# Substitutions in a minibinder against a Pasteurella DUF3284 protein

The target was a DUF3284 domain-containing protein from Pasteurella.

Target sequence: MQADYYLSVSPQQLHHFLIQNFCKEMGVQAVTSGQEFTQKIGKKEQQSYRVIVKNCQQYDRFTLEYHTNLGINIVDYHITPQQNGVNVHYSEEYHTDKFLYKTNYWLVGSLWQWFFLRKKRRLFKQIEQYILQEQK

Starting minibinder: EKFDLKSFVEDLEDRSNEIIEKVDDPNSAEGQVAFNVGQYALMARRDNFFDDDDDEDDEEDAKIFLSMIAIVEIVLN

Folding the sequences together gives this model.
């Protein structure tokens, strides 16, 4: 699944926010390409996932690879300058060896994709507002 | 008192993972429900979809999310 979002901010501001937010979630101060982190899942915290920073190129790319008990999710943000702002191209790929996605993935996955991309648009709008308020 | 959707999503992760560990056939209806619900819950929690108290749209998003979970259970069963 993929989408494009426009923000009236600089590439440096958006990239910095995404990296700092990720660092805050991982409990670290900085991250470099190739670093791995482990996070716990659920209330009981008896499961974990591993996240690998595949790319955190300055100002234009942030790529994360999530290894979970359900499979692998690859999240990619590509930031390009536009007139008076940026475009962020969000994409996510999901890979599994299991047959579970063959039967009903088309119908249910489309509903989830619509909801997820709609919620992501709202989150990016909130990021834009946060960045713009900090410039005051 | 407001329904705690963040906590509910975390419970979904726990429950779906328990079913996935016990299911003999991942292609069964129970297995397919668990994998799909688990994936949606993980992605929502990963991206903090329900983790703020300042978004007026959170109640509507909660209703939509809960409806999708119910649809998954109906369609895959």
């Amino acid at each position: 699944m993929q989408a494009d979002y426009y923000l009236s901010v600089s590439p440096q501001q958006l990239h910095h926010f995404l990296i700092q937010n990720f660092c805050k979630e991982m409990g670290v101060q900085a991250v470099t390409s190739g670093q791995e982190f482990t996070q716990k899942i659920g209330k009981k915290e008896q499961q974990s996932y591993r996240v690998i920073v595949k790319n955190c190129q300055q100002y234009d790319r942030f790529t994360l690879e999530y290894h979970t008990n359900l499979g692998i999710n690859i999240v990619d943000y590509h930031i390009t300058p536009q007139q008076n702002g940026v475009n962020v191209h969000y994409s996510e790929e999901y890979h599994t060896d299991k047959f579970l996605y063959k039967t009903n993935y088309w119908l249910v996955g489309s509903l989830w994709q619509w909801f997820f991309l709609r919620k992501k648009r709202r989150l990016f709008k909130q990021i834009e507002q946060y960045i713009l308020q900090e410039q005051k | 008192e407001k329904f705690d959707l963040k906590s509910f999503v975390e419970d979904l992760e726990d429950r779906s993972n328990e079913i996935i560990e016990k299911v003999d056939d991942p292609n069964s209806a129970e297995g397919q429900v668990a994998f799909n619900v688990g994936q949606y819950a993980l992605m929502a929690r990963r991206d903090n979809f329900f983790d703020d108290d300042d978004d007026e749209d959170d109640e509507e998003d909660a209703k939509i999310f809960l409806s999708m979970i119910a649809i998954v259970e109906i369609v895959l069963n």

All structures, and all gains, losses and neutral effects described here, were computational estimates rather than measurements.

## I64P

Predicted binding was reduced by I64P. In binder helix 3, I64 had rested against target W114 and F115, whereas the proline met W112 and F115. Hydrogen bonds from binder N48 and F49 to target E25 and K119 also disappeared. Proline lacks a backbone amide hydrogen and may have disturbed the helix and the preceding loop. The starting design remained the reference, the best design so far and the basis of the next trial.

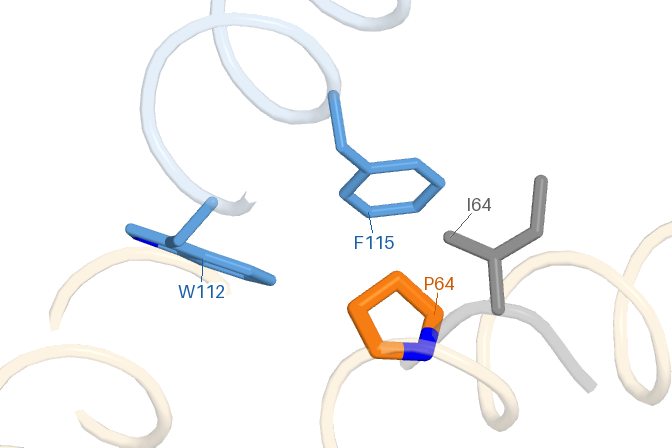
I64P near target W112 and F115, with the old binder laid onto the new pose, the old side chain gray, the new one orange and target residues blue. Each close-up shows one of several predicted models, with close polar atoms joined by dashes; the text counts only contacts that most of the models share.

## F35Y

F35Y left predicted binding essentially unchanged and was not retained. In binder helix 2, the tyrosine kept the phenylalanine's contacts with target L70 and K98 but not L100. The site appeared to accommodate a hydroxyl without benefiting from it.

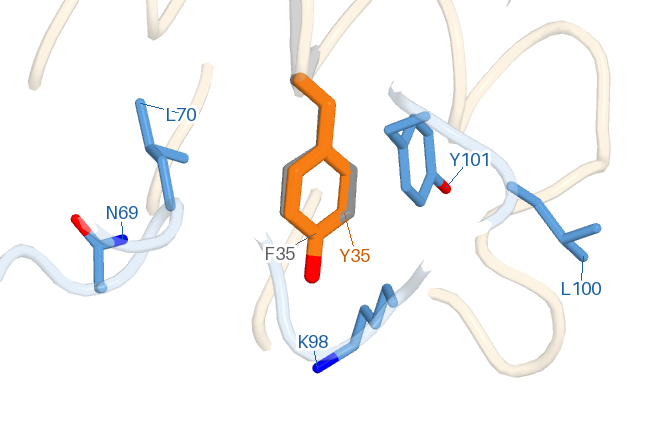
F35Y with target N69, L70, K98, L100 and Y101.

## E13R/D47F/F65W

With E13R/D47F/F65W, the design was far less likely to bind, by the model. In the reference, binder E13 (helix 1) had hydrogen-bonded to the backbone of target G42, D47 (helix 2) had paired with target K120, and F65 (helix 3) had lain against target W112 and F115. The variant could not be placed reliably. Removing carboxylates that faced lysine-rich regions plausibly contributed, but no substitution was tested alone.

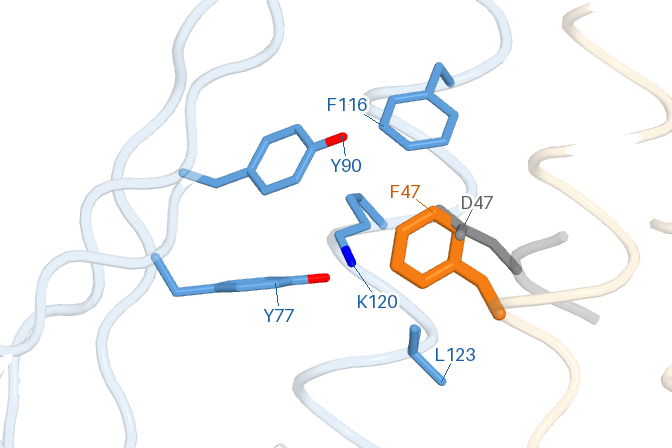
D47F with target Y77, Y90, F116, K120 and L123.

## G38Y/A44N/R46N

The modelled interface deteriorated with G38Y/A44N/R46N, all in binder helix 2. Two marginal positions became engaged, Y38 with target I41, T68 and L70, and N44 through a hydrogen bond to target K119. N46 hydrogen-bonded to target Y66 but lacked the arginine's salt bridge to E92. The binder also shifted, separating its Y40 from target V108 and W112. The added contacts apparently did not offset these losses.

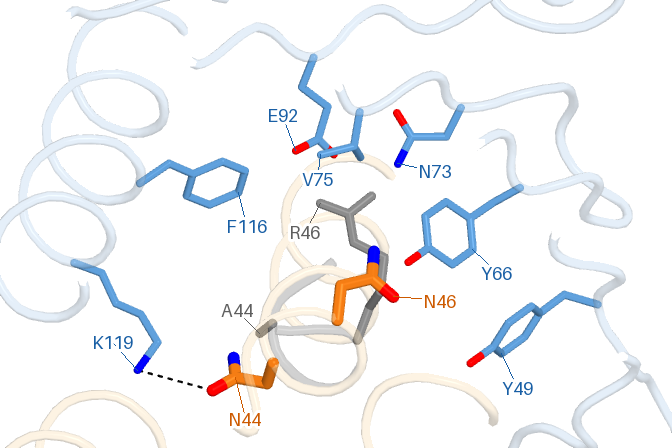
R46N and A44N among target residues including Y66, E92, F116 and K119.

## F35I

After F35I, predicted binding stayed about the same, and the reference was kept. Binder F35 had contacted target L70, K98 and L100, while the isoleucine only grazed L70 and Y94. Elsewhere, binder D52 gained a hydrogen bond to target Q126. Together with F35Y, this suggested that the exact side chain at position 35 mattered little.

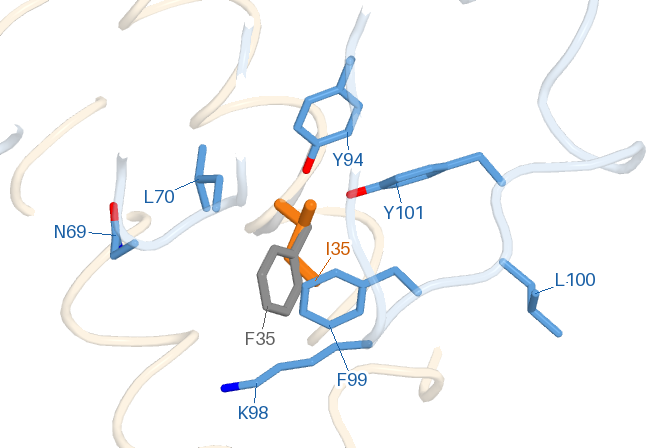
F35I among target residues including L70, Y94, K98 and L100.

## R46D

R46D greatly reduced predicted binding. Binder R46 had lain against target Y66 and formed a salt bridge with E92, and the variant yielded no dependable bound arrangement. Aspartate is much shorter and would bring negative charge toward a glutamate, either of which could account for the loss.

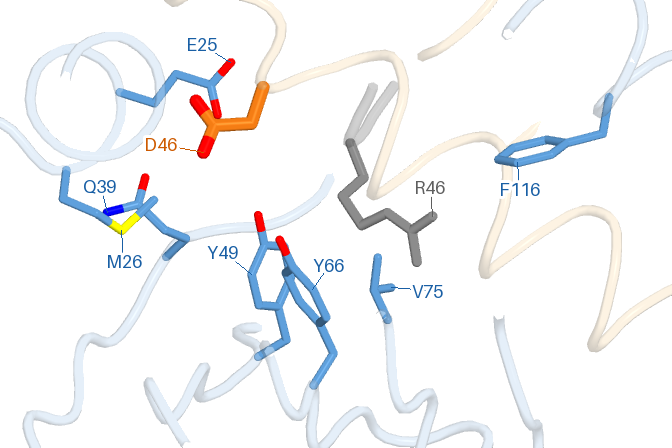
R46D laid onto the earlier design's pose, among target residues including E25, Y49, Y66 and V75.

## N36L/F50Y/D54A

Predicted binding was improved by N36L/F50Y/D54A, which became the reference. In binder helix 2, N36 had only brushed target Y101, whereas the leucine settled against V108 and W112. Neither binder loop residue, Y50 or A54, held a lasting target contact. The binder shifted, bringing its I20 onto target L70 and its F35 onto target Y94, while its M43 left target W112. Matching leucine to a hydrophobic patch was a plausible explanation, although the trial did not separate it from the loop changes.

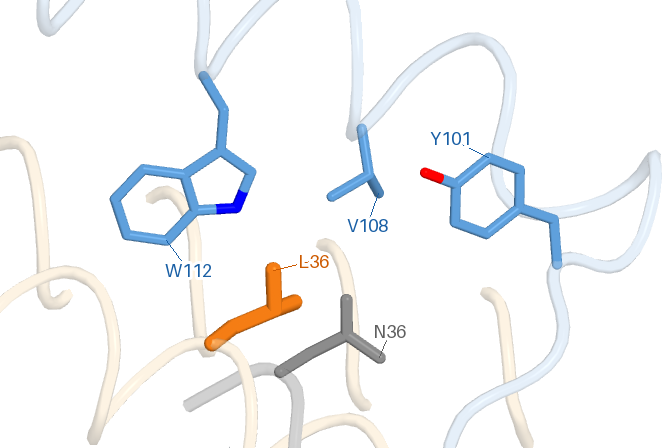
N36L with target Y101, V108 and W112.

## E10F/P26L/F65R

The modelled interface deteriorated sharply under E10F/P26L/F65R. Binder F10, in helix 1, still contacted target G42 and K43, and the loop residue L26 added target K98 to the proline's contact with F99. Binder R65 kept target W112 but exchanged F115 for F116. Burying a charge among aromatic rings may have been costly, as may removing an acid beside a lysine or freeing a proline-constrained loop.

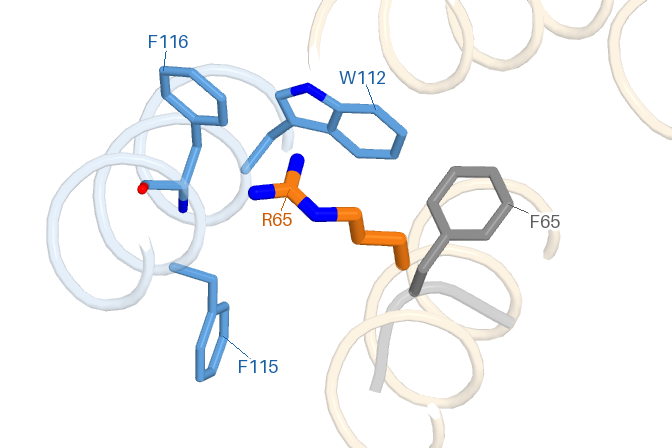
F65R with target W112, F115 and F116.

## D14E/S16M/L76V

D14E/S16M/L76V made no appreciable difference to predicted binding and was not carried forward. In binder helix 1, E14 preserved the aspartate's hydrogen bonds to the backbone of target K43 and K44, and M16 engaged target L70 more fully than serine had. Position 76, in helix 4, stayed disengaged. Binder E18 lost its salt bridge to target K44, so gains and losses may have cancelled.

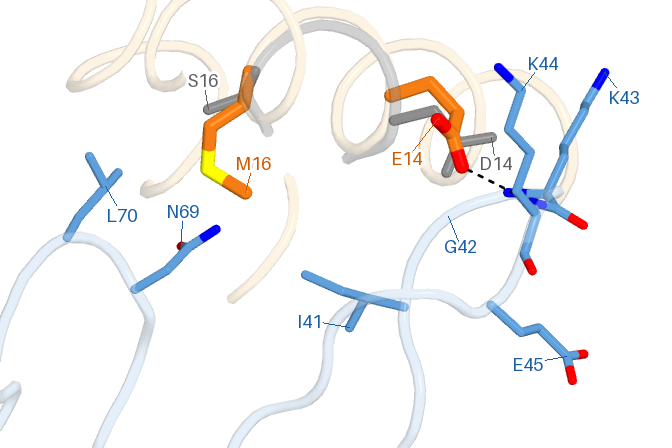
D14E and S16M among target residues including G42, K43, K44 and L70.

## N27D

With N27D, the design was about as likely to bind as the reference, by the model, and was set aside. The binder's loop asparagine had skimmed target K102 and Y105, and the aspartate sat against Y101 and K102. No salt bridge appeared, which may explain why closer contact brought no benefit.

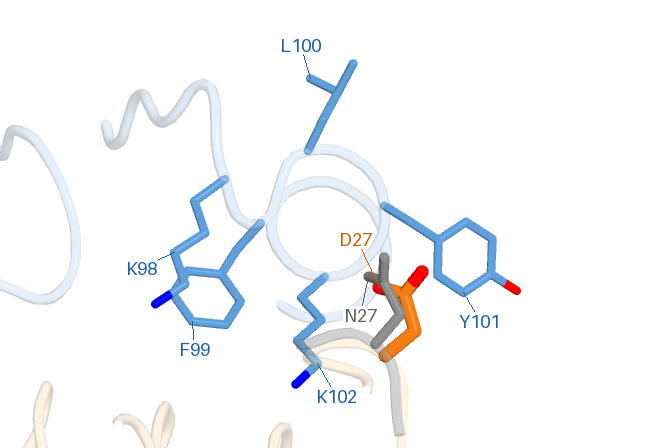
N27D with target K98, F99, L100, Y101 and K102.

## V72P

The modelled interface improved with V72P, and this variant became the reference. In binder helix 4, V72 had touched target V108, while the proline had no persistent partner. The gains lay elsewhere: binder I74 met target L111 and formed a backbone hydrogen bond to W112, and binder Y40 reached target K119. Proline probably acted indirectly, redirecting the binder's C-terminal segment toward the hydrophobic target helix.

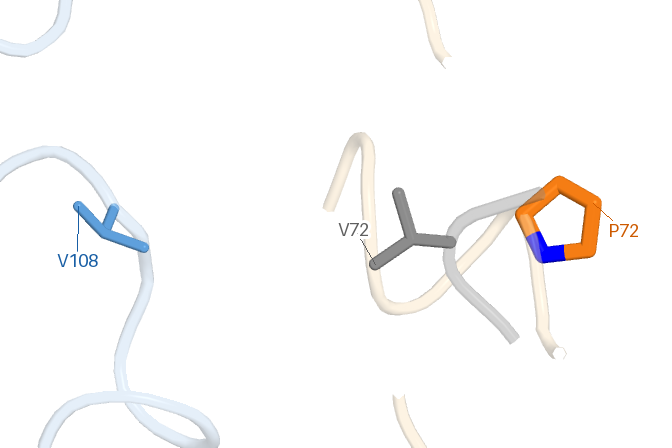
V72P with target V108.

## D51I/D57E/K63E

Predicted binding was effectively unchanged by D51I/D57E/K63E, so the reference stood. Binder positions 51 (loop) and 63 (helix 3) had no stable target contact before or after. In helix 3, E57 kept the salt bridge to target R122 but lost the backbone hydrogen bond to it. Binder D55 also lost its bond to target Q126, while binder F35 gained contact with target L70.

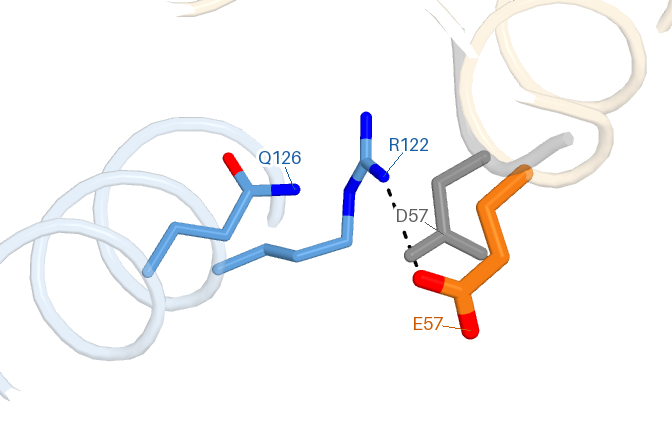
D57E, from the triple substitution, with target R122 and Q126.

## R46K

R46K made the design far less likely to bind, by the model. The binder's lysine retained contact with target Y66 and V75 and the salt bridge to E92. A backbone hydrogen bond to target N21 was lost, but so was a potentially repulsive approach to K120, and the contacts did not explain so large a decline. Positive charge alone was evidently insufficient, and arginine's reach and flat guanidinium group may have suited the site better.

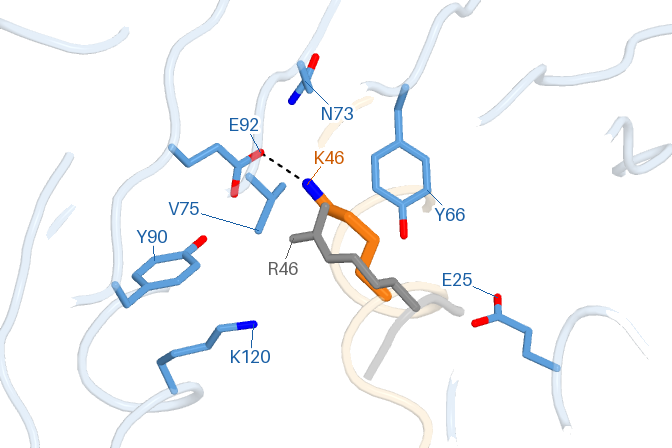
R46K among target residues including Y66, V75, E92 and K120.

## E10D/D14K/N48L

Following E10D/D14K/N48L, predicted binding was severely reduced. Binder E10 had contacted target G42 and K43, D14 had hydrogen-bonded to the backbone of target K43 and K44, and the loop residue N48 had scarcely reached target N21. No credible complex emerged for the variant. Unlike aspartate or glutamate, lysine at position 14 could not accept such bonds and would face other lysines, making it a likely, though unisolated, cause.

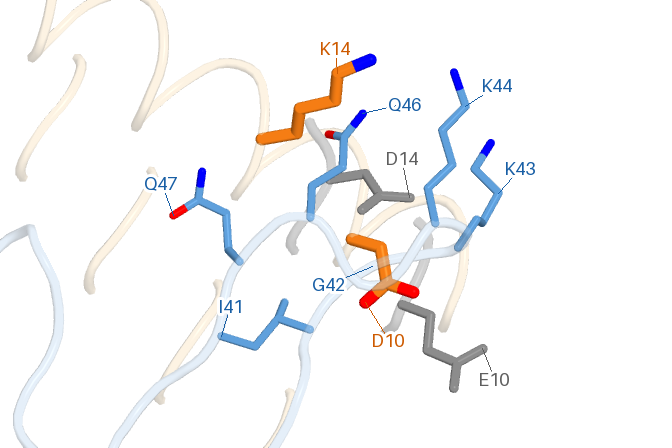
D14K and E10D among target residues including G42, K43, K44 and Q47.

## D57E

On its own, D57E left predicted binding about the same and was not adopted. Binder E57 again maintained the salt bridge with target R122 without the aspartate's backbone hydrogen bond. That bond therefore seemed dispensable, and either acid served.

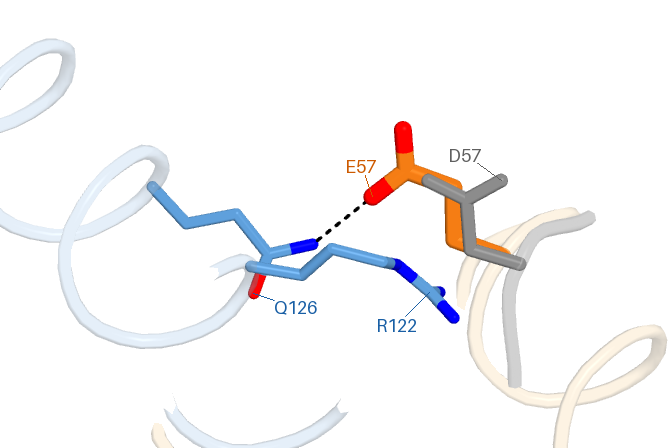
D57E with target R122 and Q126.

## F49I

The modelled interface neither improved nor deteriorated appreciably with F49I, and the reference was kept. The binder's loop phenylalanine had nestled among target F17, N21, L123 and I127. Isoleucine kept the hydrophobic partners, traded N21 for Q126 and added a backbone hydrogen bond to target K24. This patch appeared to accept aliphatic and aromatic side chains alike.

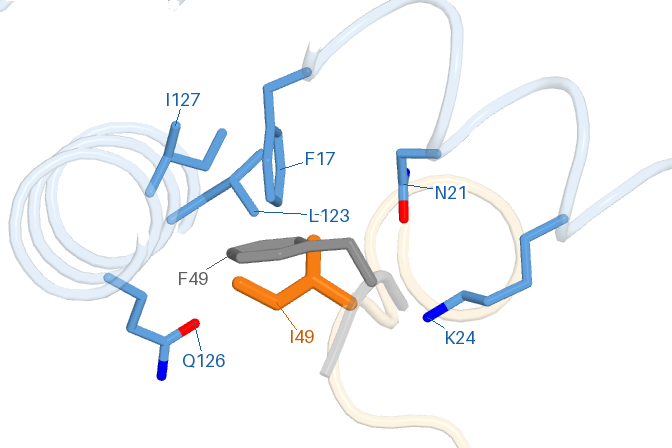
F49I with target F17, N21, K24, L123, Q126 and I127.

## L5A/D11E/R46K

L5A/D11E/R46K strongly reduced predicted binding. In binder helix 1, position 5 remained without a regular partner, and E11 preserved the salt bridge to target K43. Binder K46 again paired with target E92 but lost the backbone bond to N21, and binder R45 parted from target Y49. Because R46K alone had caused a large decline, it was probably sufficient here too.

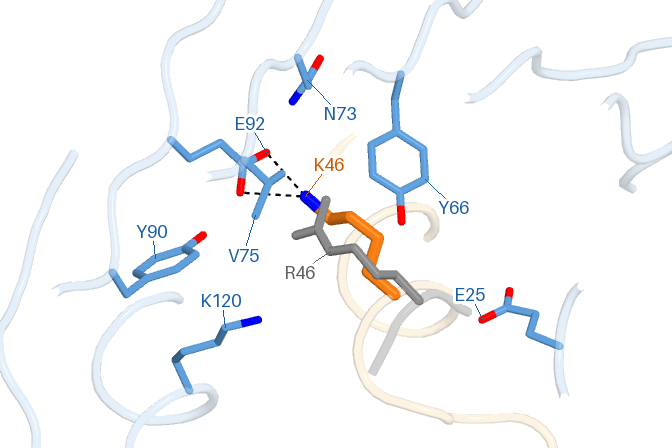
R46K, from the triple substitution, among target residues including Y66, V75, E92 and K120.

## N17D/L36D/F65L

By the model, N17D/L36D/F65L left the design less likely to bind. Binder D17 (helix 1) kept the hydrogen bond to target N69, and L65 kept the contacts with target W112 and F115. Binder D36 hydrogen-bonded to target Y105 and W112, where leucine had made nonpolar contact with W112. Elsewhere, binder I20 left target L70 and binder D61 lost its salt bridge to target K119. Stripping water from a carboxylate at position 36 may have cost more than its bonds returned, although the other substitutions could have contributed.

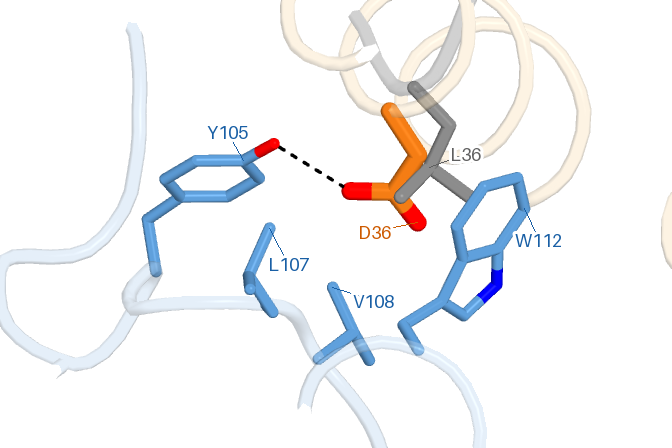
L36D with target Y105, L107, V108 and W112.

## The design carrying N36L/F50Y/D54A/V72P

The best design combined N36L/F50Y/D54A with V72P. Its predicted binding was improved over the start, and its interface was modelled with confidence.

Final sequence: EKFDLKSFVEDLEDRSNEIIEKVDDPNSAEGQVAFLVGQYALMARRDNFYDDDADEDDEEDAKIFLSMIAIPEIVLN

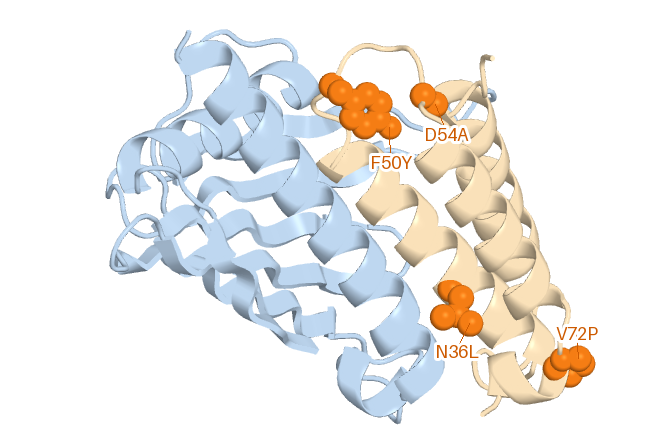
The whole final complex, with the target pale blue, the binder pale orange and side chains differing from the start as orange spheres.

## What the predictions favored

The clearest preference was for arginine at binder position 46, against target Y66, V75 and E92. Acidic residues were present wherever the final binder formed its other salt bridges: D11 and E18 faced target K43 and K44, D47 faced target K120, and D57 and D61 faced the target's R118, K119 and R122 cluster. Either acid was tolerated at position 57, and also at 14, which hydrogen-bonded to the backbone of the target's lysine loop.

The favored designs covered target L111, W112, F115 and F116 with hydrophobic and aromatic side chains, including binder L36, Y40, F65, M68 and I74, apparently helped by proline at 72. Binder position 49 accepted phenylalanine or isoleucine, and position 35 accepted either of these or tyrosine.

The predictions disfavored replacing binder R46, even with lysine, and placing proline at 64 within helix 3. On the weaker evidence of combined substitutions, they also argued against charges at binder positions 36 and 65, and against removing or reversing the negative charges at 10, 13, 14 and 47.